# Reading the interface between a minibinder and a YkgJ family protein

The starting design is a 64-residue helical minibinder that lays its fourth helix across the target, a YkgJ family cysteine cluster protein from Methanomicrobiales. All structures and binding effects described here are computed, not measured.

Target sequence: MPFFCIRCGECCSQMGDVHVVEEDRGGGRFLVANRYTGERDEVEIDPALSRLSPDRRIFERWPMACPFLREDPESGEVVCIVHRTRPEICQEYRCWRLLVQNAAGVRAGRVMERRHLAADDPALKAFWEENIAGIREGDIDRWDEQVILLLKGAGYTVYW

Starting binder sequence: QNLLDVEDEVINISDLEEMVDAAREKLTDFLREQNGDSYFESGIGDDVTEMFIKILEKKFRKLN

Modelled complex:
Amino acid sequence: MPFFCIRCGECCSQMGDVHVVEEDRGGGRFLVANRYTGERDEVEIDPALSRLSPDRRIFERWPMACPFLREDPESGEVVCIVHRTRPEICQEYRCWRLLVQNAAGVRAGRVMERRHLAADDPALKAFWEENIAGIREGDIDRWDEQVILLLKGAGYTVYW
Amino acid sequence: QNLLDVEDEVINISDLEEMVDAAREKLTDFLREQNGDSYFESGIGDDVTEMFIKILEKKFRKLN
Repeated sequence: MPFFCIRCGECCSQMGDVHVVEEDRGGGRFLVANRYTGERDEVEIDPALSRLSPDRRIFERWPMACPFLREDPESGEVVCIVHRTRPEICQEYRCWRLLVQNAAGVRAGRVMERRHLAADDPALKAFWEENIAGIREGDIDRWDEQVILLLKGAGYTVYW
Repeated sequence: QNLLDVEDEVINISDLEEMVDAAREKLTDFLREQNGDSYFESGIGDDVTEMFIKILEKKFRKLN
């Protein structure tokens, strides 16, 4: 399964420390610099998401969020309004290698680049600590196979 | 504001690993200070930490 953004906003919640808007070029276009890498990218607000641009309430929740992060009040999703043209580092970053959902289709957790579980669901966290955290397997692909099998056996849906 | 400031030095592989580990620890401390312990209970803190580590790795790769 190819990676997809789950529109939770979490990895973007502190990226205001990284992305500096250097120039408003008009027409929803901005020049954005990464203060750490020096990369500069032109980004454009997706026209379908431009209605969200004035709604800055996400910054009450996450004061240091990326300048382009917004909450969509209709769906409750937290979205990047420049997602289609987002900076290269944002295109390269993947916040899950395994995405874990419960039987109701709600995100229960995810496994990131390393073997670390970021759990939303306490039951998943407990299952992980009891059955998965101690697995000694040097090969990441074989580790993933074991983990996927265990999670499916426990009733979770897993994307990879 | 200088979460990823790392001095440019000639280093070996084990020194690089130690620097990344130290950066991760400092990032975790900073994020917990800024956002509270609950930030790490939901997995947000881990996600943001790994994003910043990716940025650090990219910065270092450009210097080599």

Near the beginning of helix 4, binder D47 sits among target C11, Y93 and R110. In the middle, binder M51, F52 and I55 cover a largely hydrophobic patch that includes target M15, V18 and I89. Further along, binder K58 meets target E39, E88 and E92, while helix 1 reaches target Y36.

Each design below makes one substitution in the reference, meaning the best design so far, and is compared with it. The starting design is the first reference.

## Helix 3 and the N-terminus

The first substitution is Y to E at position 39, in helix 3, where the tyrosine hydrogen-bonds to target S13. After this change, the binder is predicted to hold the target about as tightly as the reference does. The glutamate finds no lasting partner, and nearby contacts shift, with binder F52 trading target Q14 for Y36. The bond to S13 appears dispensable, but nothing is gained, so the tyrosine stays.

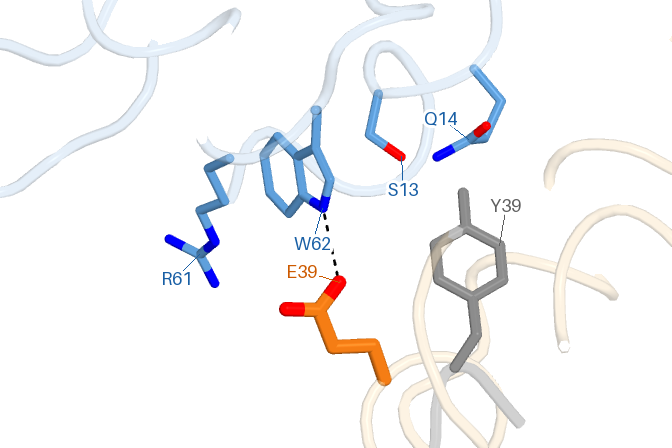
Y to E at position 39, with the old side chain in gray, the new one in orange, and target S13, Q14, R61 and W62 in blue. These views use one predicted model apiece and draw its polar contacts as dashes; a bond that most other predictions lack is treated as absent in the text.

Next is Q to D at position 1, the N-terminal residue, which only grazes target D17 and R35. In summary, predicted binding moves neither up nor down. The aspartate makes no stable contact, which suggests that this end of the chain is too peripheral for the added charge to matter. The reference is unchanged.

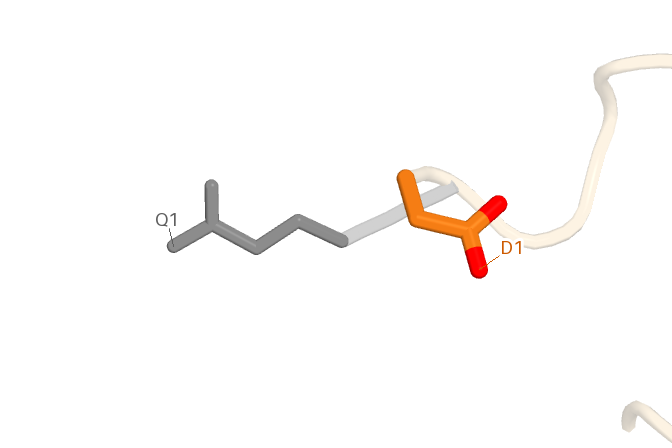
Q to D at position 1, with the old binder overlaid on the new pose and no target residue near enough to draw.

In helix 1, binder L3 hydrogen-bonds through its backbone to target Y36. Consider L to D at position 3, which is expected to leave binding about where it is. The aspartate disengages from the target, while binder K58 picks up target I89 and binder K62 loses its bond to the target T37 backbone. These changes may be minor or may cancel out, and the leucine is retained.

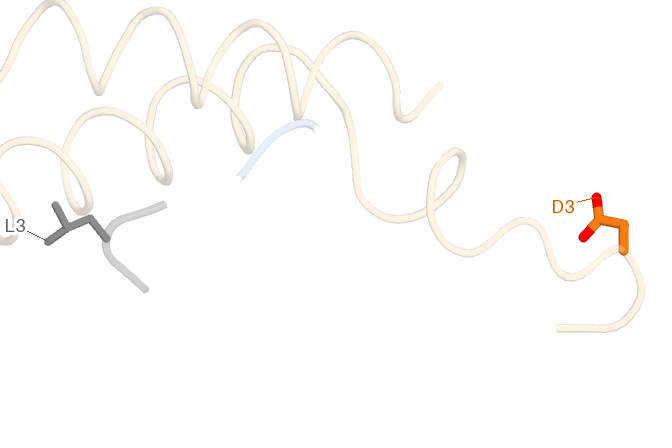
L to D at position 3, with the old binder superimposed on the new pose and no target residue within drawing range.

E to R at position 41 reverses the charge of a helix 3 residue that brushes target A119. This variant brings no real predicted gain or loss, and is not carried forward. The arginine is just as marginal at A119, which probably explains the indifference to charge. The salt bridge between binder K62 and target E39 also disappears, at no apparent cost.

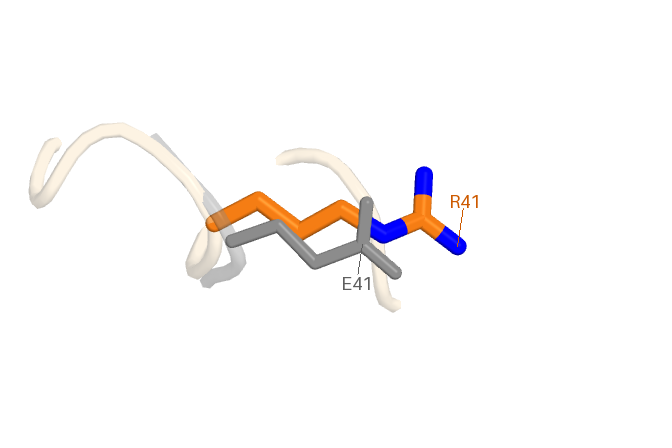
E to R at position 41, with no target residue close enough to be shown.

## Along helix 4 and beside target Q14

Binder G43 lies at the beginning of helix 4, in only slight contact with target R110, M112 and A118. For G to Q at position 43, the call is far better predicted binding, and this design becomes the reference.

The glutamine hydrogen-bonds to target R107, R110 and D120 and rests against R107, G109, A118 and A119, while its backbone also bonds to R110. Elsewhere, binder L3 and L4 add contacts with target Y36. The likely explanation is that glycine leaves a polar niche vacant. Glutamine has the length to reach in, and its amide can both accept hydrogen bonds from arginine and donate them to aspartate. Replacing glycine may also steady the helix.

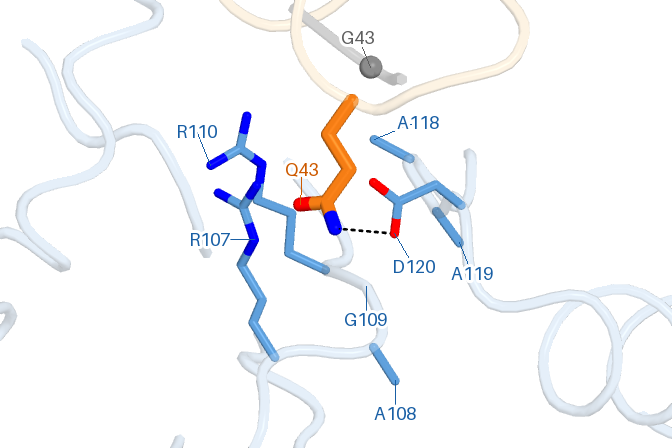
G to Q at position 43, among target R107, G109, R110, A118, A119 and D120.

Two turns along, binder E50 lies against target Y93 and M112 and forms a salt bridge with R114. After E to L at position 50, the modelled binder holds on much more loosely than the reference does. Leucine keeps the contacts with Y93 and M112 and adds target E113, but cannot pair with R114. Hydrophobic contact seems a poor replacement for a carboxylate beside this arginine, so the glutamate stays.

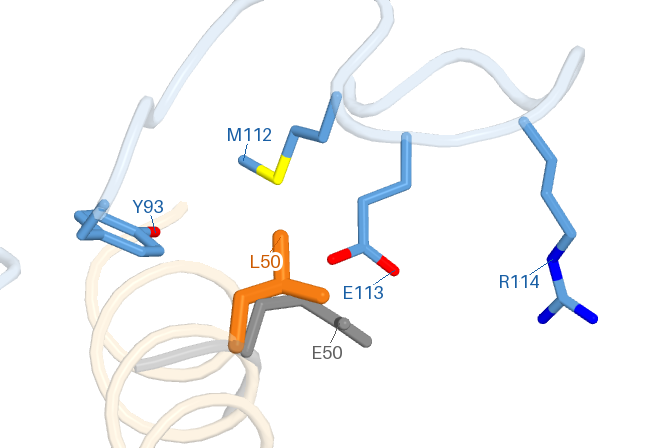
E to L at position 50, beside target Y93, M112, E113 and R114.

Over in helix 2, N to Y at position 35 replaces a residue that only skims target Q14. The direction for predicted binding is sharply downward. No reliable pose emerges, so there are no new contacts to interpret. The ring may be too bulky for this spot or may disturb the binder's own fold, but both are guesses. The asparagine is kept.

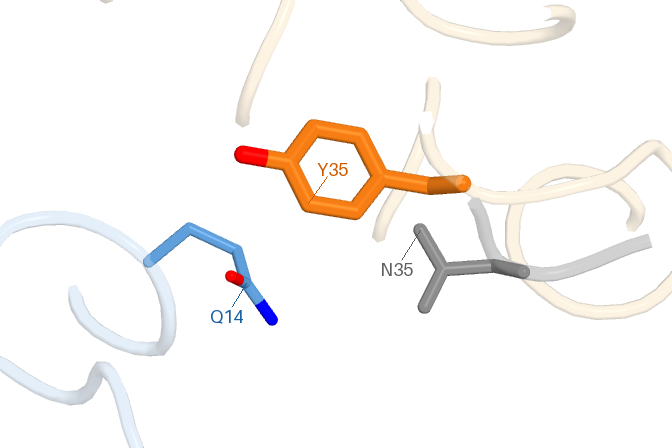
N to Y at position 35, shown with target Q14.

At the far end of helix 4, binder K62 leans on target E39 and forms a salt bridge with it. Consider K to Q at position 62, which is predicted to weaken binding greatly. The glutamine turns to target T37 and bonds to its backbone, and the distant bridge between binder E50 and target R114 is also lost.

Removing a positive charge near an acidic patch is a plausible cause. However, the E39 bridge vanishes harmlessly in the position 41 design, so the overall charge here may matter more than that particular pairing. The lysine remains.

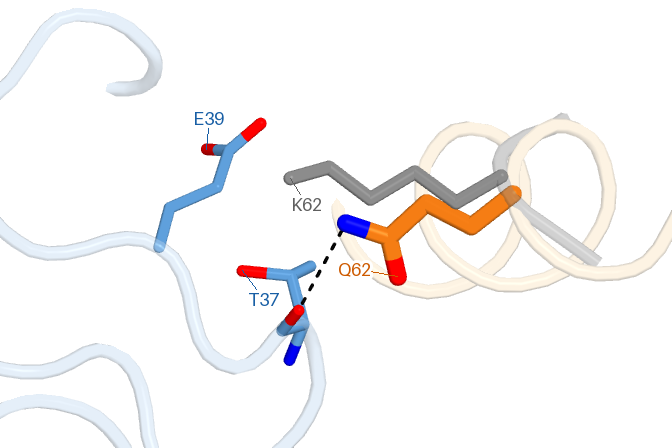
K to Q at position 62, near target T37 and E39.

E to Q at position 50 keeps the shape of the residue that touches target Y93, M112 and R114, but removes its charge. This variant is one to drop, with far worse computed binding. Glutamine still contacts Y93 and M112, and it hydrogen-bonds to Y93 and the backbones of target R94 and E113, but the R114 salt bridge is gone. Since leucine and glutamine both fare badly, negative charge is probably the useful feature, and extra hydrogen bonds do not make up for it.

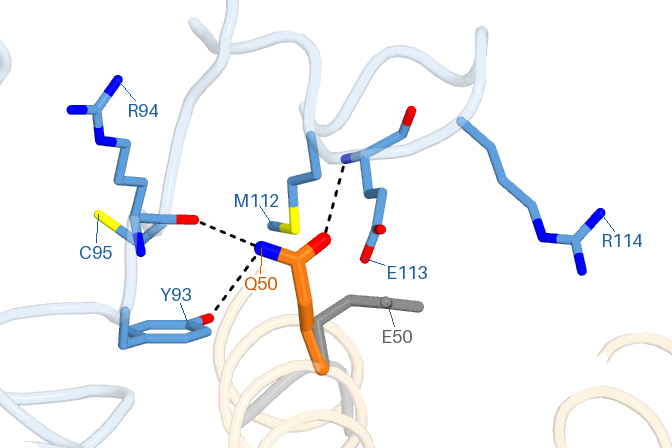
E to Q at position 50, with target Y93, R94, M112, E113 and R114.

## Around target R110 and D120

Binder D47 forms a salt bridge with target R110 and hydrogen-bonds to Y93 and the C11 backbone, although it also sits close to the like charge of target E10. For D to W at position 47, the predicted verdict is far worse. The variant cannot be placed on the target with any confidence. Presumably a large indole neither fits the space nor replaces the polar bonds of a compact carboxylate. The aspartate stays.

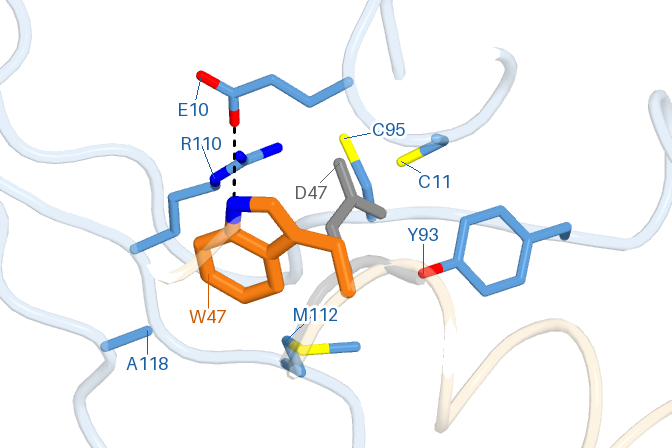
D to W at position 47, shown with target E10, C11, Y93, R110 and M112.

Binder Q43 hydrogen-bonds to target R107, R110 and D120. After Q to M at position 43, the binder is expected to grip the target much more loosely than the reference does. Methionine occupies the same niche and its backbone bonds to D120, but the side-chain hydrogen bonds are gone, as is the bridge from binder E50 to target R114. The two residues are similar in length, so the comparison suggests that filling the space is not enough without the amide. Glutamine is retained.

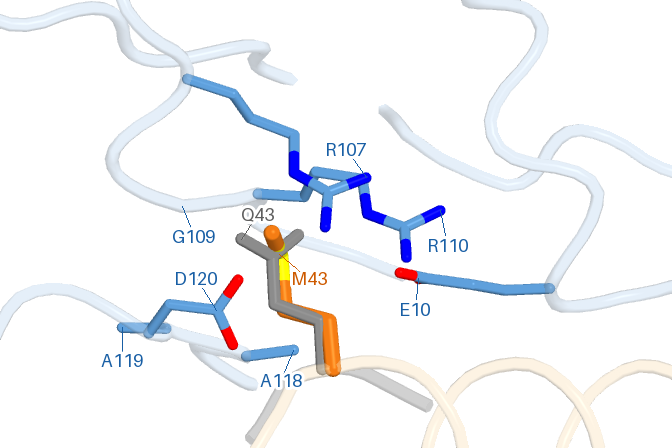
Q to M at position 43, surrounded by target R107, G109, R110, A118, A119 and D120.

In the loop just before helix 4, S to R at position 42 replaces a serine in faint contact with target D120. In short, predicted binding falls steeply. The arginine lands near target R107, and neighboring binder Q43 loses its packing against R107 and A119 and its backbone bond to R110. Repulsion between the arginines probably unsettles the niche. New contacts with target S13 and Q14 do not compensate, and the serine stays.

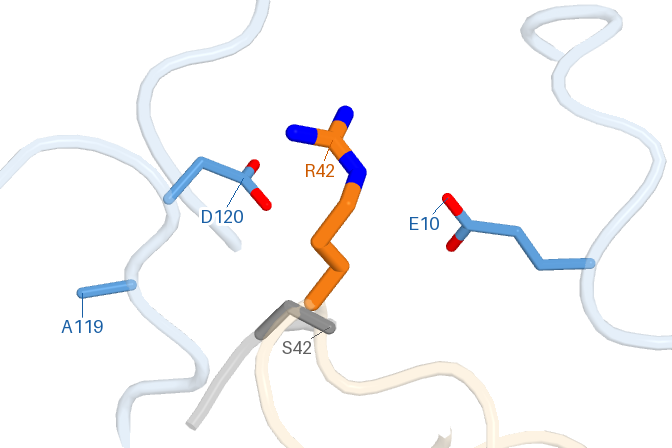
S to R at position 42, with target E10, A119 and D120.

## The target's Y36 loop and the length of helix 4

Binder L4 rests on target Y36 and bonds to it through the backbone. Consider L to Y at position 4, which leaves modelled binding essentially alone. Tyrosine keeps touching Y36 and adds packing and a hydrogen bond with target R35, but gives up the backbone bond, apparently an even exchange. The reference stands. The bridge from binder E50 to target R114 drops out here too, so that bridge alone cannot explain the large losses in other designs.

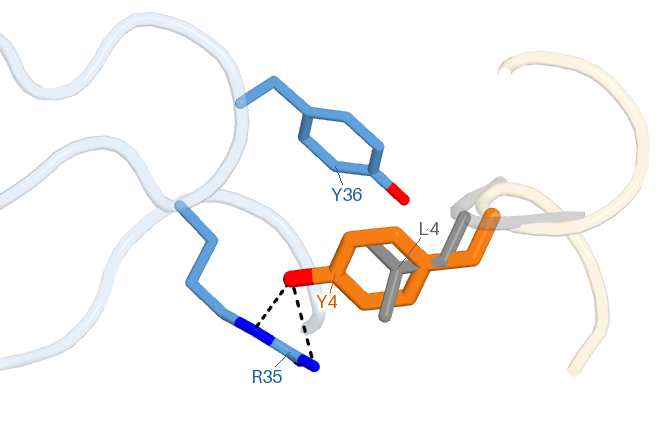
L to Y at position 4, next to target R35 and Y36.

Q to H at position 43 puts a polar ring in place of the amide that links target R107, R110 and D120. This variant is predicted to bind far worse and is set aside. Histidine touches target A118 and A119 and bonds to the A119 backbone, but misses the arginines and D120. Together with the methionine result, this suggests that the niche needs both flexible reach and hydrogen bonding.

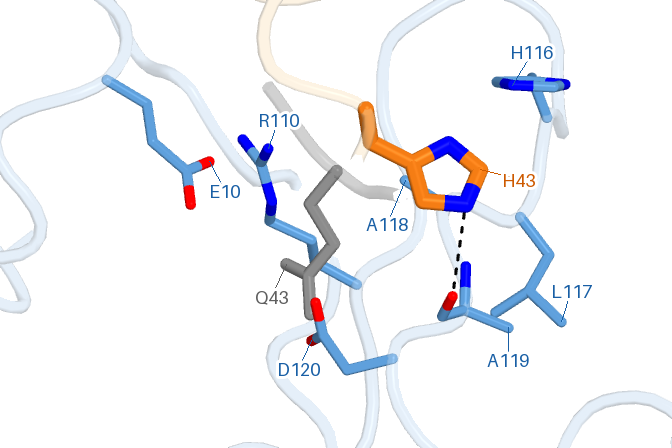
Q to H at position 43, with target R110, H116, A118, A119 and D120.

Binder K59, late in helix 4, hydrogen-bonds to the backbone of target Y36. For K to H at position 59, the call is much weaker predicted binding. No trustworthy pose is available, so contacts cannot settle the reason. Histidine is shorter and mostly uncharged, and may fail to reach the backbone or to complement nearby target E39. The lysine is kept.

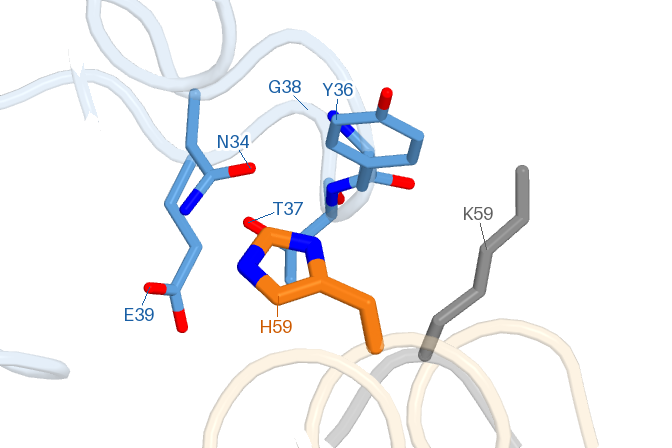
K to H at position 59, with the variant overlaid on the earlier design's pose near target N34, Y36, T37, G38 and E39.

In the middle of helix 4, binder K54 lies along target I89, E92 and Y93. After K to F at position 54, the computed hold on the target is much looser than that of the reference. Phenylalanine touches the same residues, so the local contacts do not explain the loss. One possibility is that lysine suits this mixed surface, offering a hydrocarbon stem to I89 and Y93 and a positive tip near E92. The substitution is not adopted.

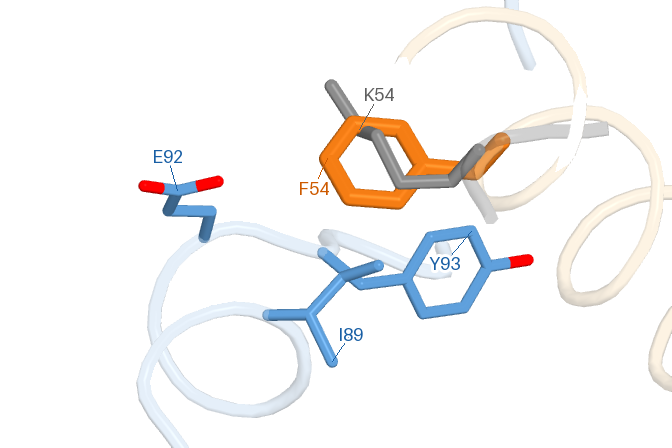
K to F at position 54, against target I89, E92 and Y93.

In helix 1, E to M at position 7 replaces a glutamate that hardly reaches target Y36. The direction for predicted binding is upward, and this design becomes the reference. Methionine settles against Y36 and bonds to it through the backbone. Its neighbors adjust: binder D8 gains a hydrogen bond to Y36, binder L3 moves from Y36 to target Q14, and binder L4 adds target D17 while losing its backbone bond. A flexible nonpolar side chain probably suits the aromatic ring better than a carboxylate does, though the rearrangement may contribute as well.

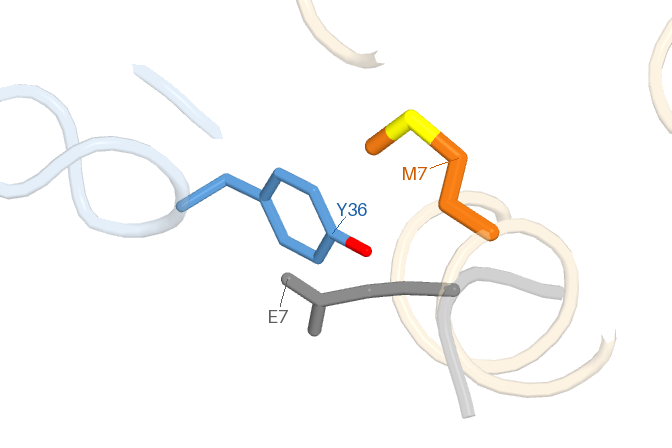
E to M at position 7, beside target Y36.

## What this target wants from a binder

The best design overall combines G to Q at position 43 with E to M at position 7. It is predicted to bind far better than the start, and its interface is modelled with confidence.

Final binder sequence: QNLLDVMDEVINISDLEEMVDAAREKLTDFLREQNGDSYFESQIGDDVTEMFIKILEKKFRKLN

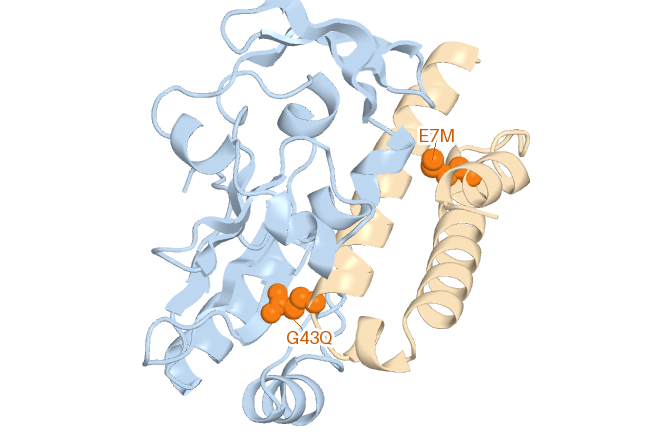
The whole final complex, with the target in pale blue, the binder in pale orange, and the substituted side chains M7 and Q43 as orange spheres.

The predictions favor an interface carried by helix 4. At its beginning, they favor glutamine at binder position 43 for the niche lined by target R107, R110 and D120, a compact aspartate at 47 facing target R110, and a negative charge at 50 near target R114. Binder M51, F52 and I55 form the hydrophobic center, although no substitution tests them. Further along, lysines are preferred at 54, 59 and 62, around the untested binder K58 and its glutamate partners on the target. Helix 1 supports this with a nonpolar methionine at 7 against target Y36.

The predictions argue against neutralizing positions 50 or 62, putting large aromatic rings at 35, 47 or 54, placing arginine at 42, or using methionine at 43 or histidine at 43 or 59. Positions 1, 3, 4, 39 and 41 tolerate the substitutions tried, but show no predicted benefit from them.